Interviewer: A methionine on a helical turn stands out among the lysines and arginines of this site, on the PH domain of zebrafish Dedicator of cytokinesis protein 11. The target sequence is: GVMKQGWLQKANINSSLSVSMKVFKRRYFYLSQLPDGSYILNSYKDEKNYKESKGSIYLDSCIDVVPCPKMRRNGFELKMQERYSHYLAADSEAEMEDWVNTIKQALL

The starting design is a 66-residue minibinder: MSRRERREARRFARHRDRLIRQARDAEDREDIALDGRTYLRDRFGDEDEDIRRLRAAFERAIRAAQ

Designer: All structures and effects on binding here are computed estimates, untested by experiment. In the starting model, the binder's first helix lies against target Met21, Lys22 and Val23, while its second presents a row of acidic side chains to the target's positive charges.

Interviewer: Is the D31F variant, in the second helix, a stronger binder than our reference, the starting design?

Designer: No, it is predicted to be weaker. Binder Asp31 rests against target Lys25 and forms a salt bridge with Arg27. Phenylalanine cannot pair with that charge, which may be why the variant has no reliable modelled placement.

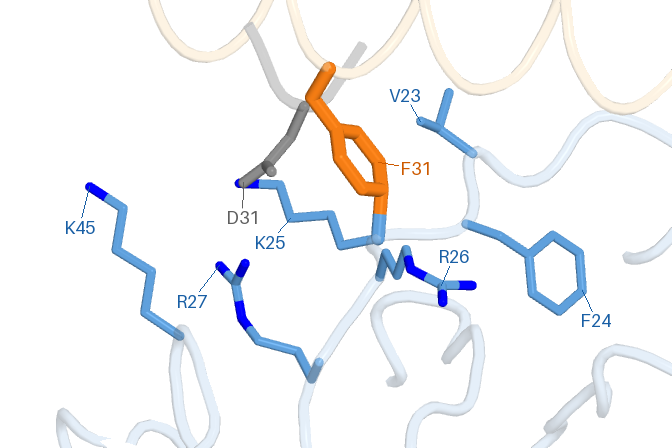
D31F, with the old side chain gray, the new one orange, and target residues including Lys25 and Arg27 blue. Each close-up shows one of several predicted models, with close polar atoms joined by dashes; some don't hold up in repeat predictions, and the text doesn't count them.

Interviewer: Is D31E expected to enhance or reduce affinity?

Designer: Neither is expected, so the reference stays. Glutamate keeps the contacts with target Lys25 and Arg27 and adds a salt bridge to Lys25. Negative charge seems to matter more here than length.

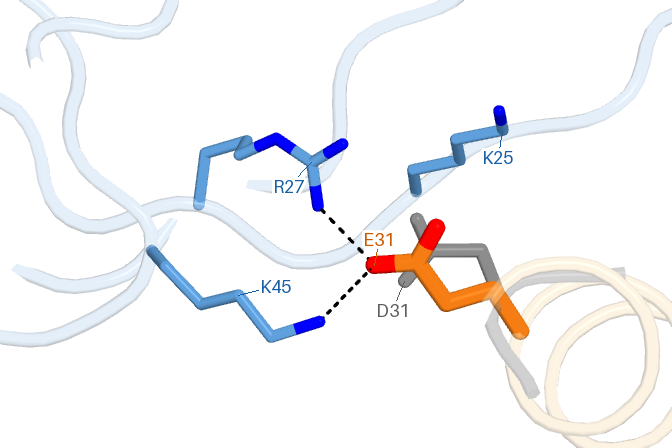
D31E beside target Lys25, Arg27 and Lys45.

Interviewer: Does T38R, further along that helix, bring about stronger binding?

Designer: Yes, much stronger predicted binding, and it becomes the reference. Binder Thr38 only grazes target Gln9 and Arg72, whereas arginine lies against Gln9 and hydrogen bonds to it. That reach probably outweighs any repulsion from binder Arg16, now close to target Arg72.

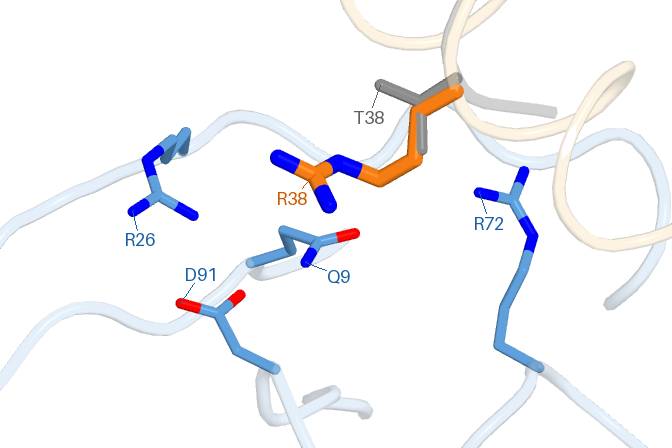
T38R with target Gln9, Arg26, Arg72 and Asp91.

Interviewer: What verdict would you give R16Y, in the first helix?

Designer: Unfavourable; predicted binding falls sharply. Binder Arg16 hydrogen bonds to the backbone of target Met21 and Lys22 and leans on Val23. Tyrosine yields no dependable complex, perhaps because its rigid ring cannot reproduce those backbone bonds.

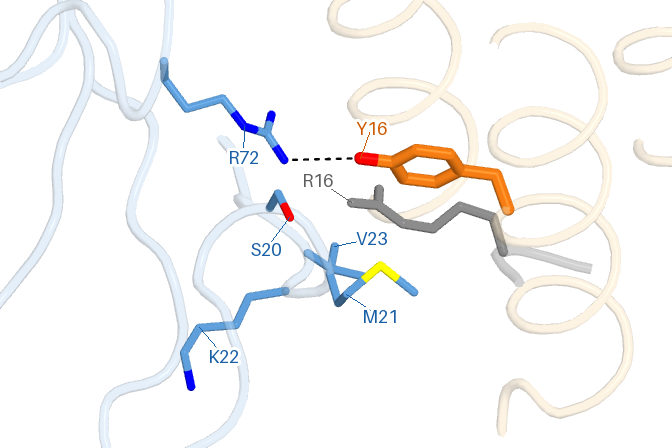
R16Y near target Met21, Lys22, Val23 and Arg72.

Interviewer: Would you expect D28N to loosen the binder's hold?

Designer: Yes, the modelled hold loosens greatly, and the binder's position becomes uncertain. Its second-helix Asp28 pairs with target Lys25. Asparagine is similar in size but neutral, which points to the lost salt bridge as the cause.

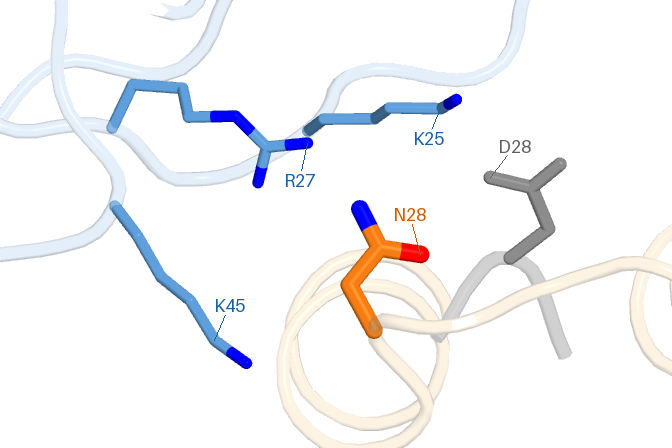
D28N laid onto the earlier design's pose, with target Lys25, Arg27 and Lys45.

Interviewer: Is D35E a stronger binder than the reference?

Designer: No, it is predicted to be far weaker, with no convincing fit. Binder Asp35, midway along the second helix, nestles against target Val23 and Phe24, hydrogen bonds to the Phe24 backbone and pairs with Arg72. Glutamate keeps the charge but is probably too long for that arrangement.

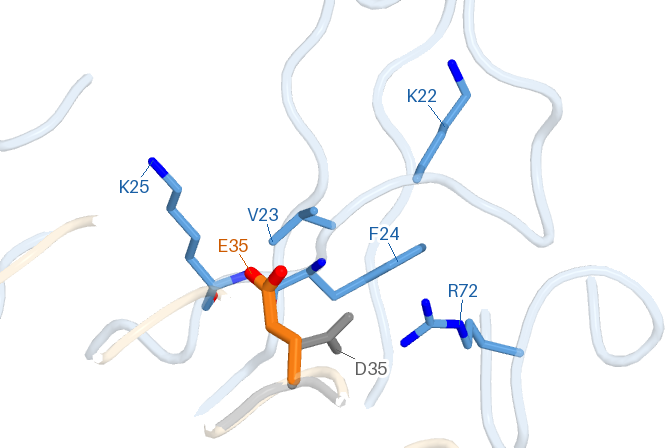
D35E overlaid on the earlier pose, with target Val23, Phe24 and Arg72.

Interviewer: Should E27D raise or lower affinity?

Designer: It is expected to lower it greatly. Binder Glu27, early in the second helix, forms a salt bridge with target Lys54. The shorter aspartate touches and pairs with target Lys45 instead, suggesting that reaching Lys54 matters.

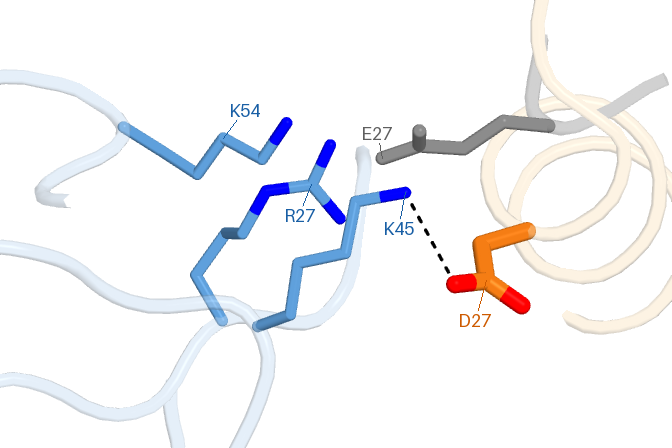
E27D among target Arg27, Lys45 and Lys54.

Interviewer: Does F12I, in the first helix, strengthen binding?

Designer: Yes, by a large predicted margin, and it joins T38R in the reference. Binder Phe12 merely brushes target Ser20 and Met21, while the compact, branched isoleucine settles against Ser20. Binder Glu8 also gains a hydrogen bond to that serine, and binder Arg11 meets target Met21, though binder Arg16 leaves target Val23. The smaller side chain may let the helix seat better.

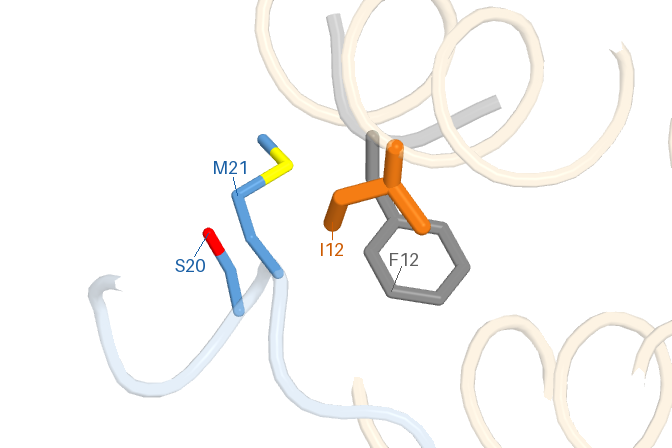
F12I next to target Ser20 and Met21.

Interviewer: How would you judge E27Y?

Designer: Unfavourable; computed binding drops steeply. In this reference, binder Glu27 lies against target Lys45 and pairs with Lys54. Tyrosine leaves the docking unresolved, plausibly because a neutral ring cannot supply that salt bridge.

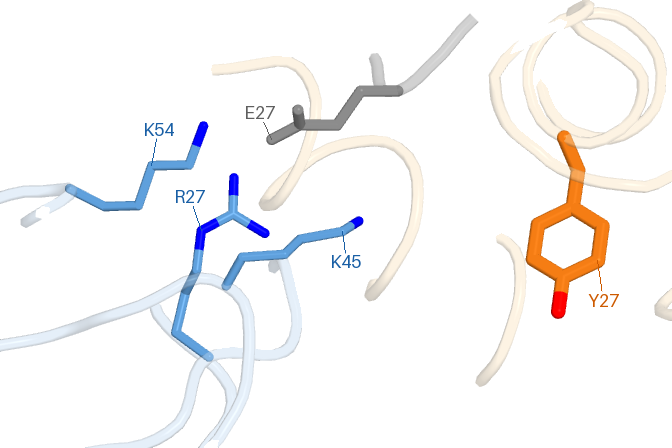
E27Y placed on the earlier pose, with target Arg27, Lys45 and Lys54.

Interviewer: Would H15Y loosen the hold on the target?

Designer: Yes, severely, according to the prediction. Binder His15, in the first helix, presses against target Met21 and hydrogen bonds to its backbone. Tyrosine gives no trustworthy arrangement; its hydroxyl sits further out than histidine's nitrogens and may be misplaced for that bond.

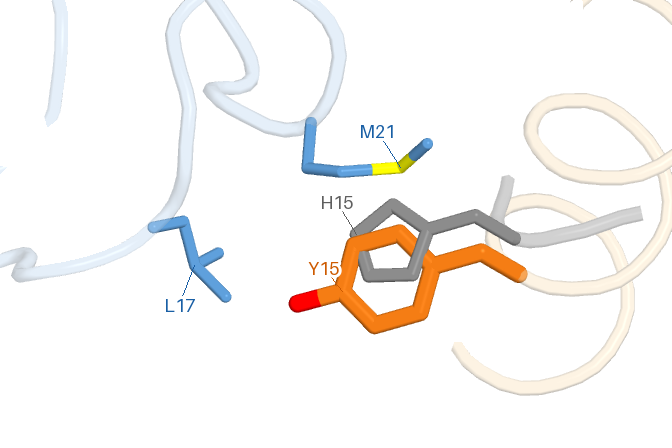
H15Y superimposed on the earlier pose, with target Leu17 and Met21.

Interviewer: Does the E30D variant bind more strongly than the reference?

Designer: No, it is predicted to bind far more weakly, with no settled placement. Binder Glu30, in the second helix, only skims target Lys45, so the contacts do not explain why shortening it costs so much.

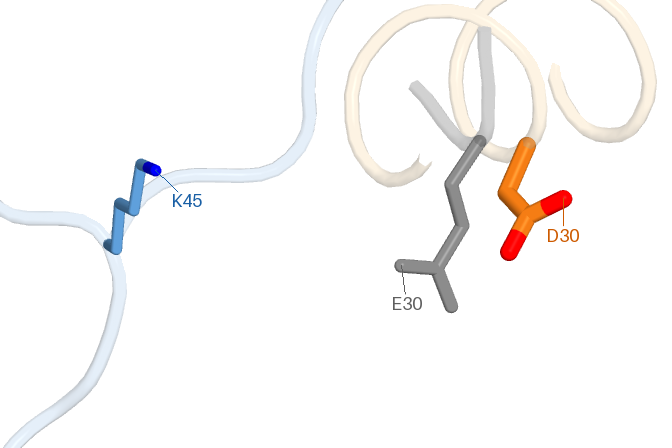
E30D beside target Lys45.

Interviewer: Is Y39F expected to be affinity-enhancing or affinity-reducing?

Designer: Strongly reducing is the expectation. Binder Tyr39, in the second helix, sits against target Ser20 and Arg72, as does phenylalanine, which lacks only the hydroxyl. Elsewhere, binder Glu8 loses its bond to target Ser20, and binder Arg38 is near target Arg26 instead of Arg72. These shifts do not clearly account for the loss.

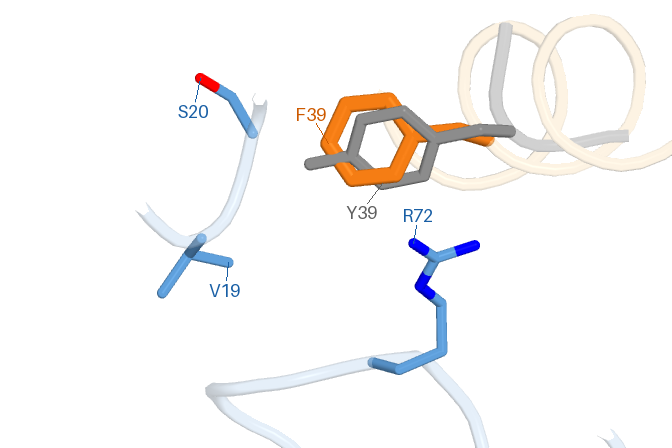
Y39F with target Val19, Ser20 and Arg72.

Interviewer: Does Y39L lead to stronger binding?

Designer: No, predicted binding weakens greatly, and no clear binding mode emerges. Leucine is hydrophobic but has neither ring nor hydroxyl, so it probably cannot replace tyrosine against target Ser20 and Arg72.

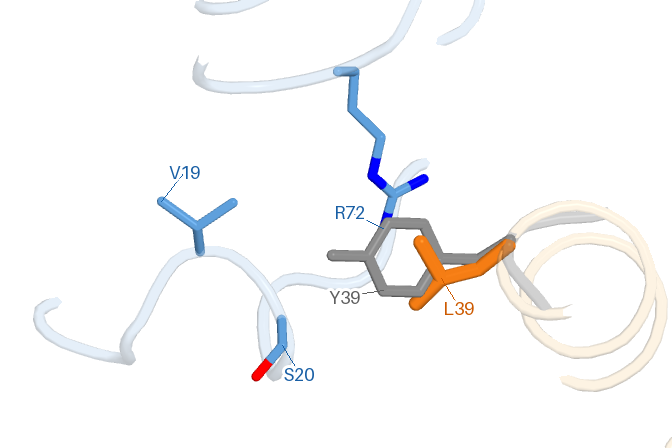
Y39L laid onto the earlier pose, with target Val19, Ser20 and Arg72.

Interviewer: What is your verdict on R11L?

Designer: Unfavourable; modelled binding goes far down. Binder Arg11 lies along target Met21, which leucine scarcely reaches, and the bond from binder Glu8 to target Ser20 disappears. Arginine's long chain may cover the methionine better than a shorter hydrophobic one.

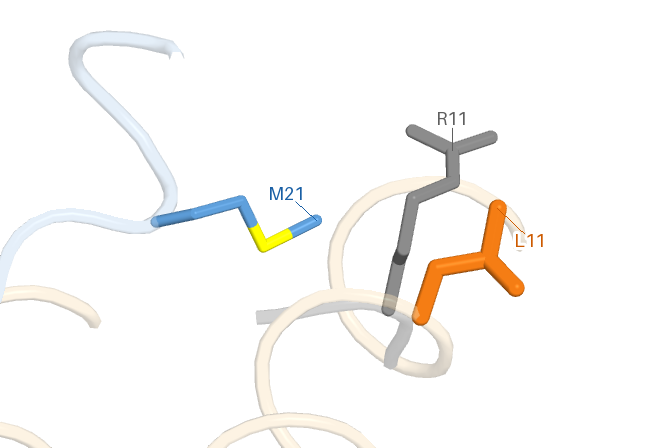
R11L next to target Met21.

Interviewer: Would you expect E8D to loosen the grip?

Designer: No, the predicted grip is about the same, and the reference keeps Glu8. The shorter aspartate loses the hydrogen bond to target Ser20 and finds no lasting contact. That bond therefore seems dispensable, and its loss is unlikely to explain Y39F or R11L.

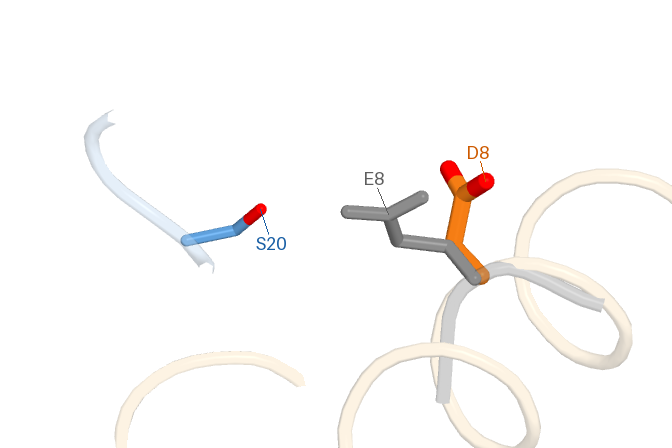
E8D near target Ser20.

Interviewer: Is Y39K a stronger binder than the reference?

Designer: No, far weaker in the prediction, with no credible docking. Lysine removes the tyrosine's ring and hydroxyl from beside target Ser20 and Arg72, and its charge may also repel that arginine.

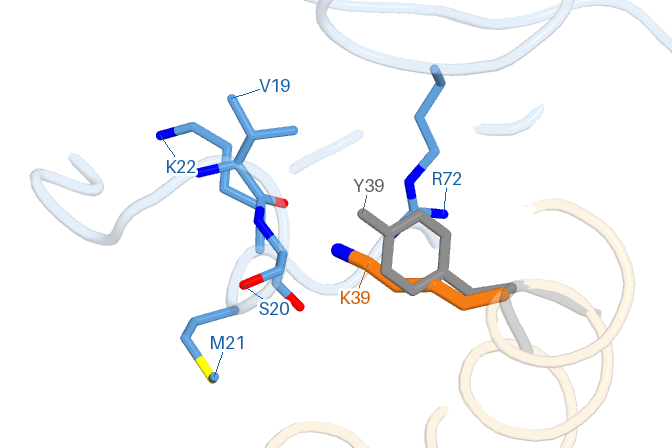
Y39K overlaid on the earlier pose, with target residues including Ser20, Lys22 and Arg72.

Interviewer: Should R16K enhance or reduce affinity?

Designer: It is expected to reduce it. Binder Arg16 now hydrogen bonds to the backbone of target Ser20 and Lys22. Lysine keeps only the Lys22 bond and remains near target Arg72, while binder Glu8 again loses its bond. Arginine's forked tip probably spans this backbone better than an amine.

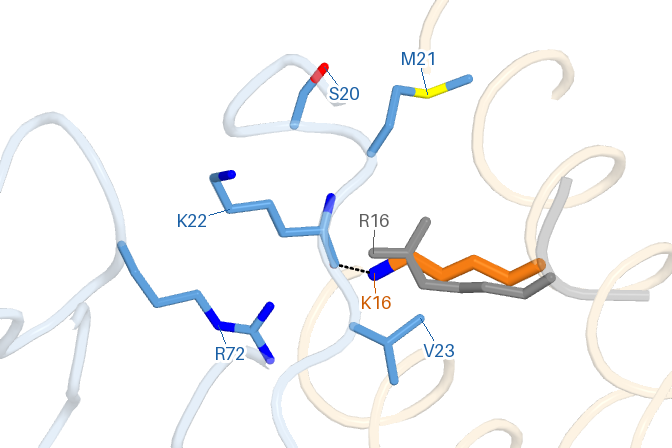
R16K with target residues including Ser20, Lys22 and Arg72.

Interviewer: Does D35N bring about stronger binding?

Designer: No, computed binding weakens drastically, and the complex is poorly defined. Asparagine approximates the shape that binder Asp35 fits against target Val23 and Phe24, but cannot form the salt bridge with Arg72. Together with D35E, this suggests that both charge and length matter.

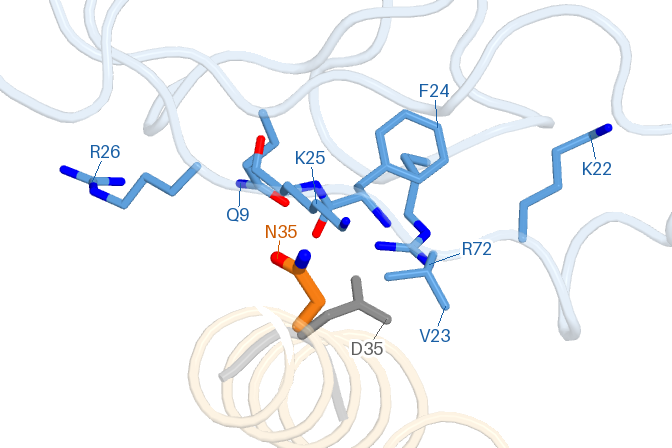
D35N placed on the earlier pose, with target residues including Val23, Phe24 and Arg72.

Interviewer: Which design is best overall?

Designer: T38R+F12I, which has a confidently modelled interface and is predicted to bind far better than the start. Its sequence is: MSRRERREARRIARHRDRLIRQARDAEDREDIALDGRRYLRDRFGDEDEDIRRLRAAFERAIRAAQ

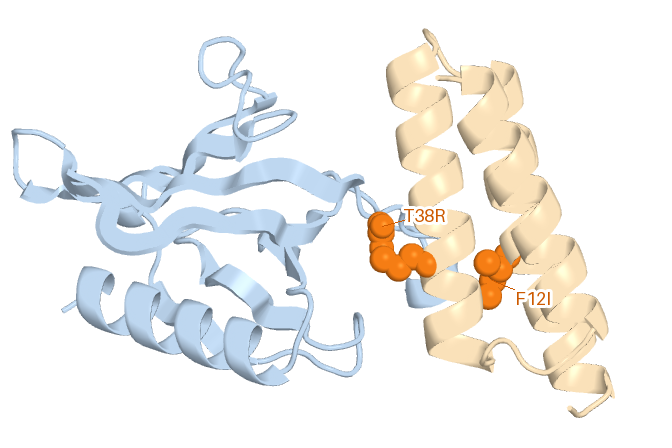
The whole final complex, target pale blue and binder pale orange, with the changed binder side chains, Ile12 and Arg38, as orange spheres.

Interviewer: What does this target want from a binder?

Designer: The predictions favour an acidic second helix: Glu27 reaching target Lys54, Asp28 pairing with target Lys25, either acid at position 31 for target Arg27, and a short, charged Asp35 between target Phe24 and Arg72. They also favour a long Arg38 for target Gln9, and Tyr39, hydroxyl included, against target Ser20 and Arg72. Binder Asp42 pairs with target Arg73, though no variant probes it.

On the first helix, they favour a long Arg11, a compact Ile12 and hydrogen-bonding His15 and Arg16 around the target's Ser20 to Lys22 stretch, while binder position 8 accepts either acid. They argue against neutralising the paired acids, shortening binder Glu27 or Glu30, lengthening Asp35, or putting tyrosine where the first helix bonds to the target's backbone.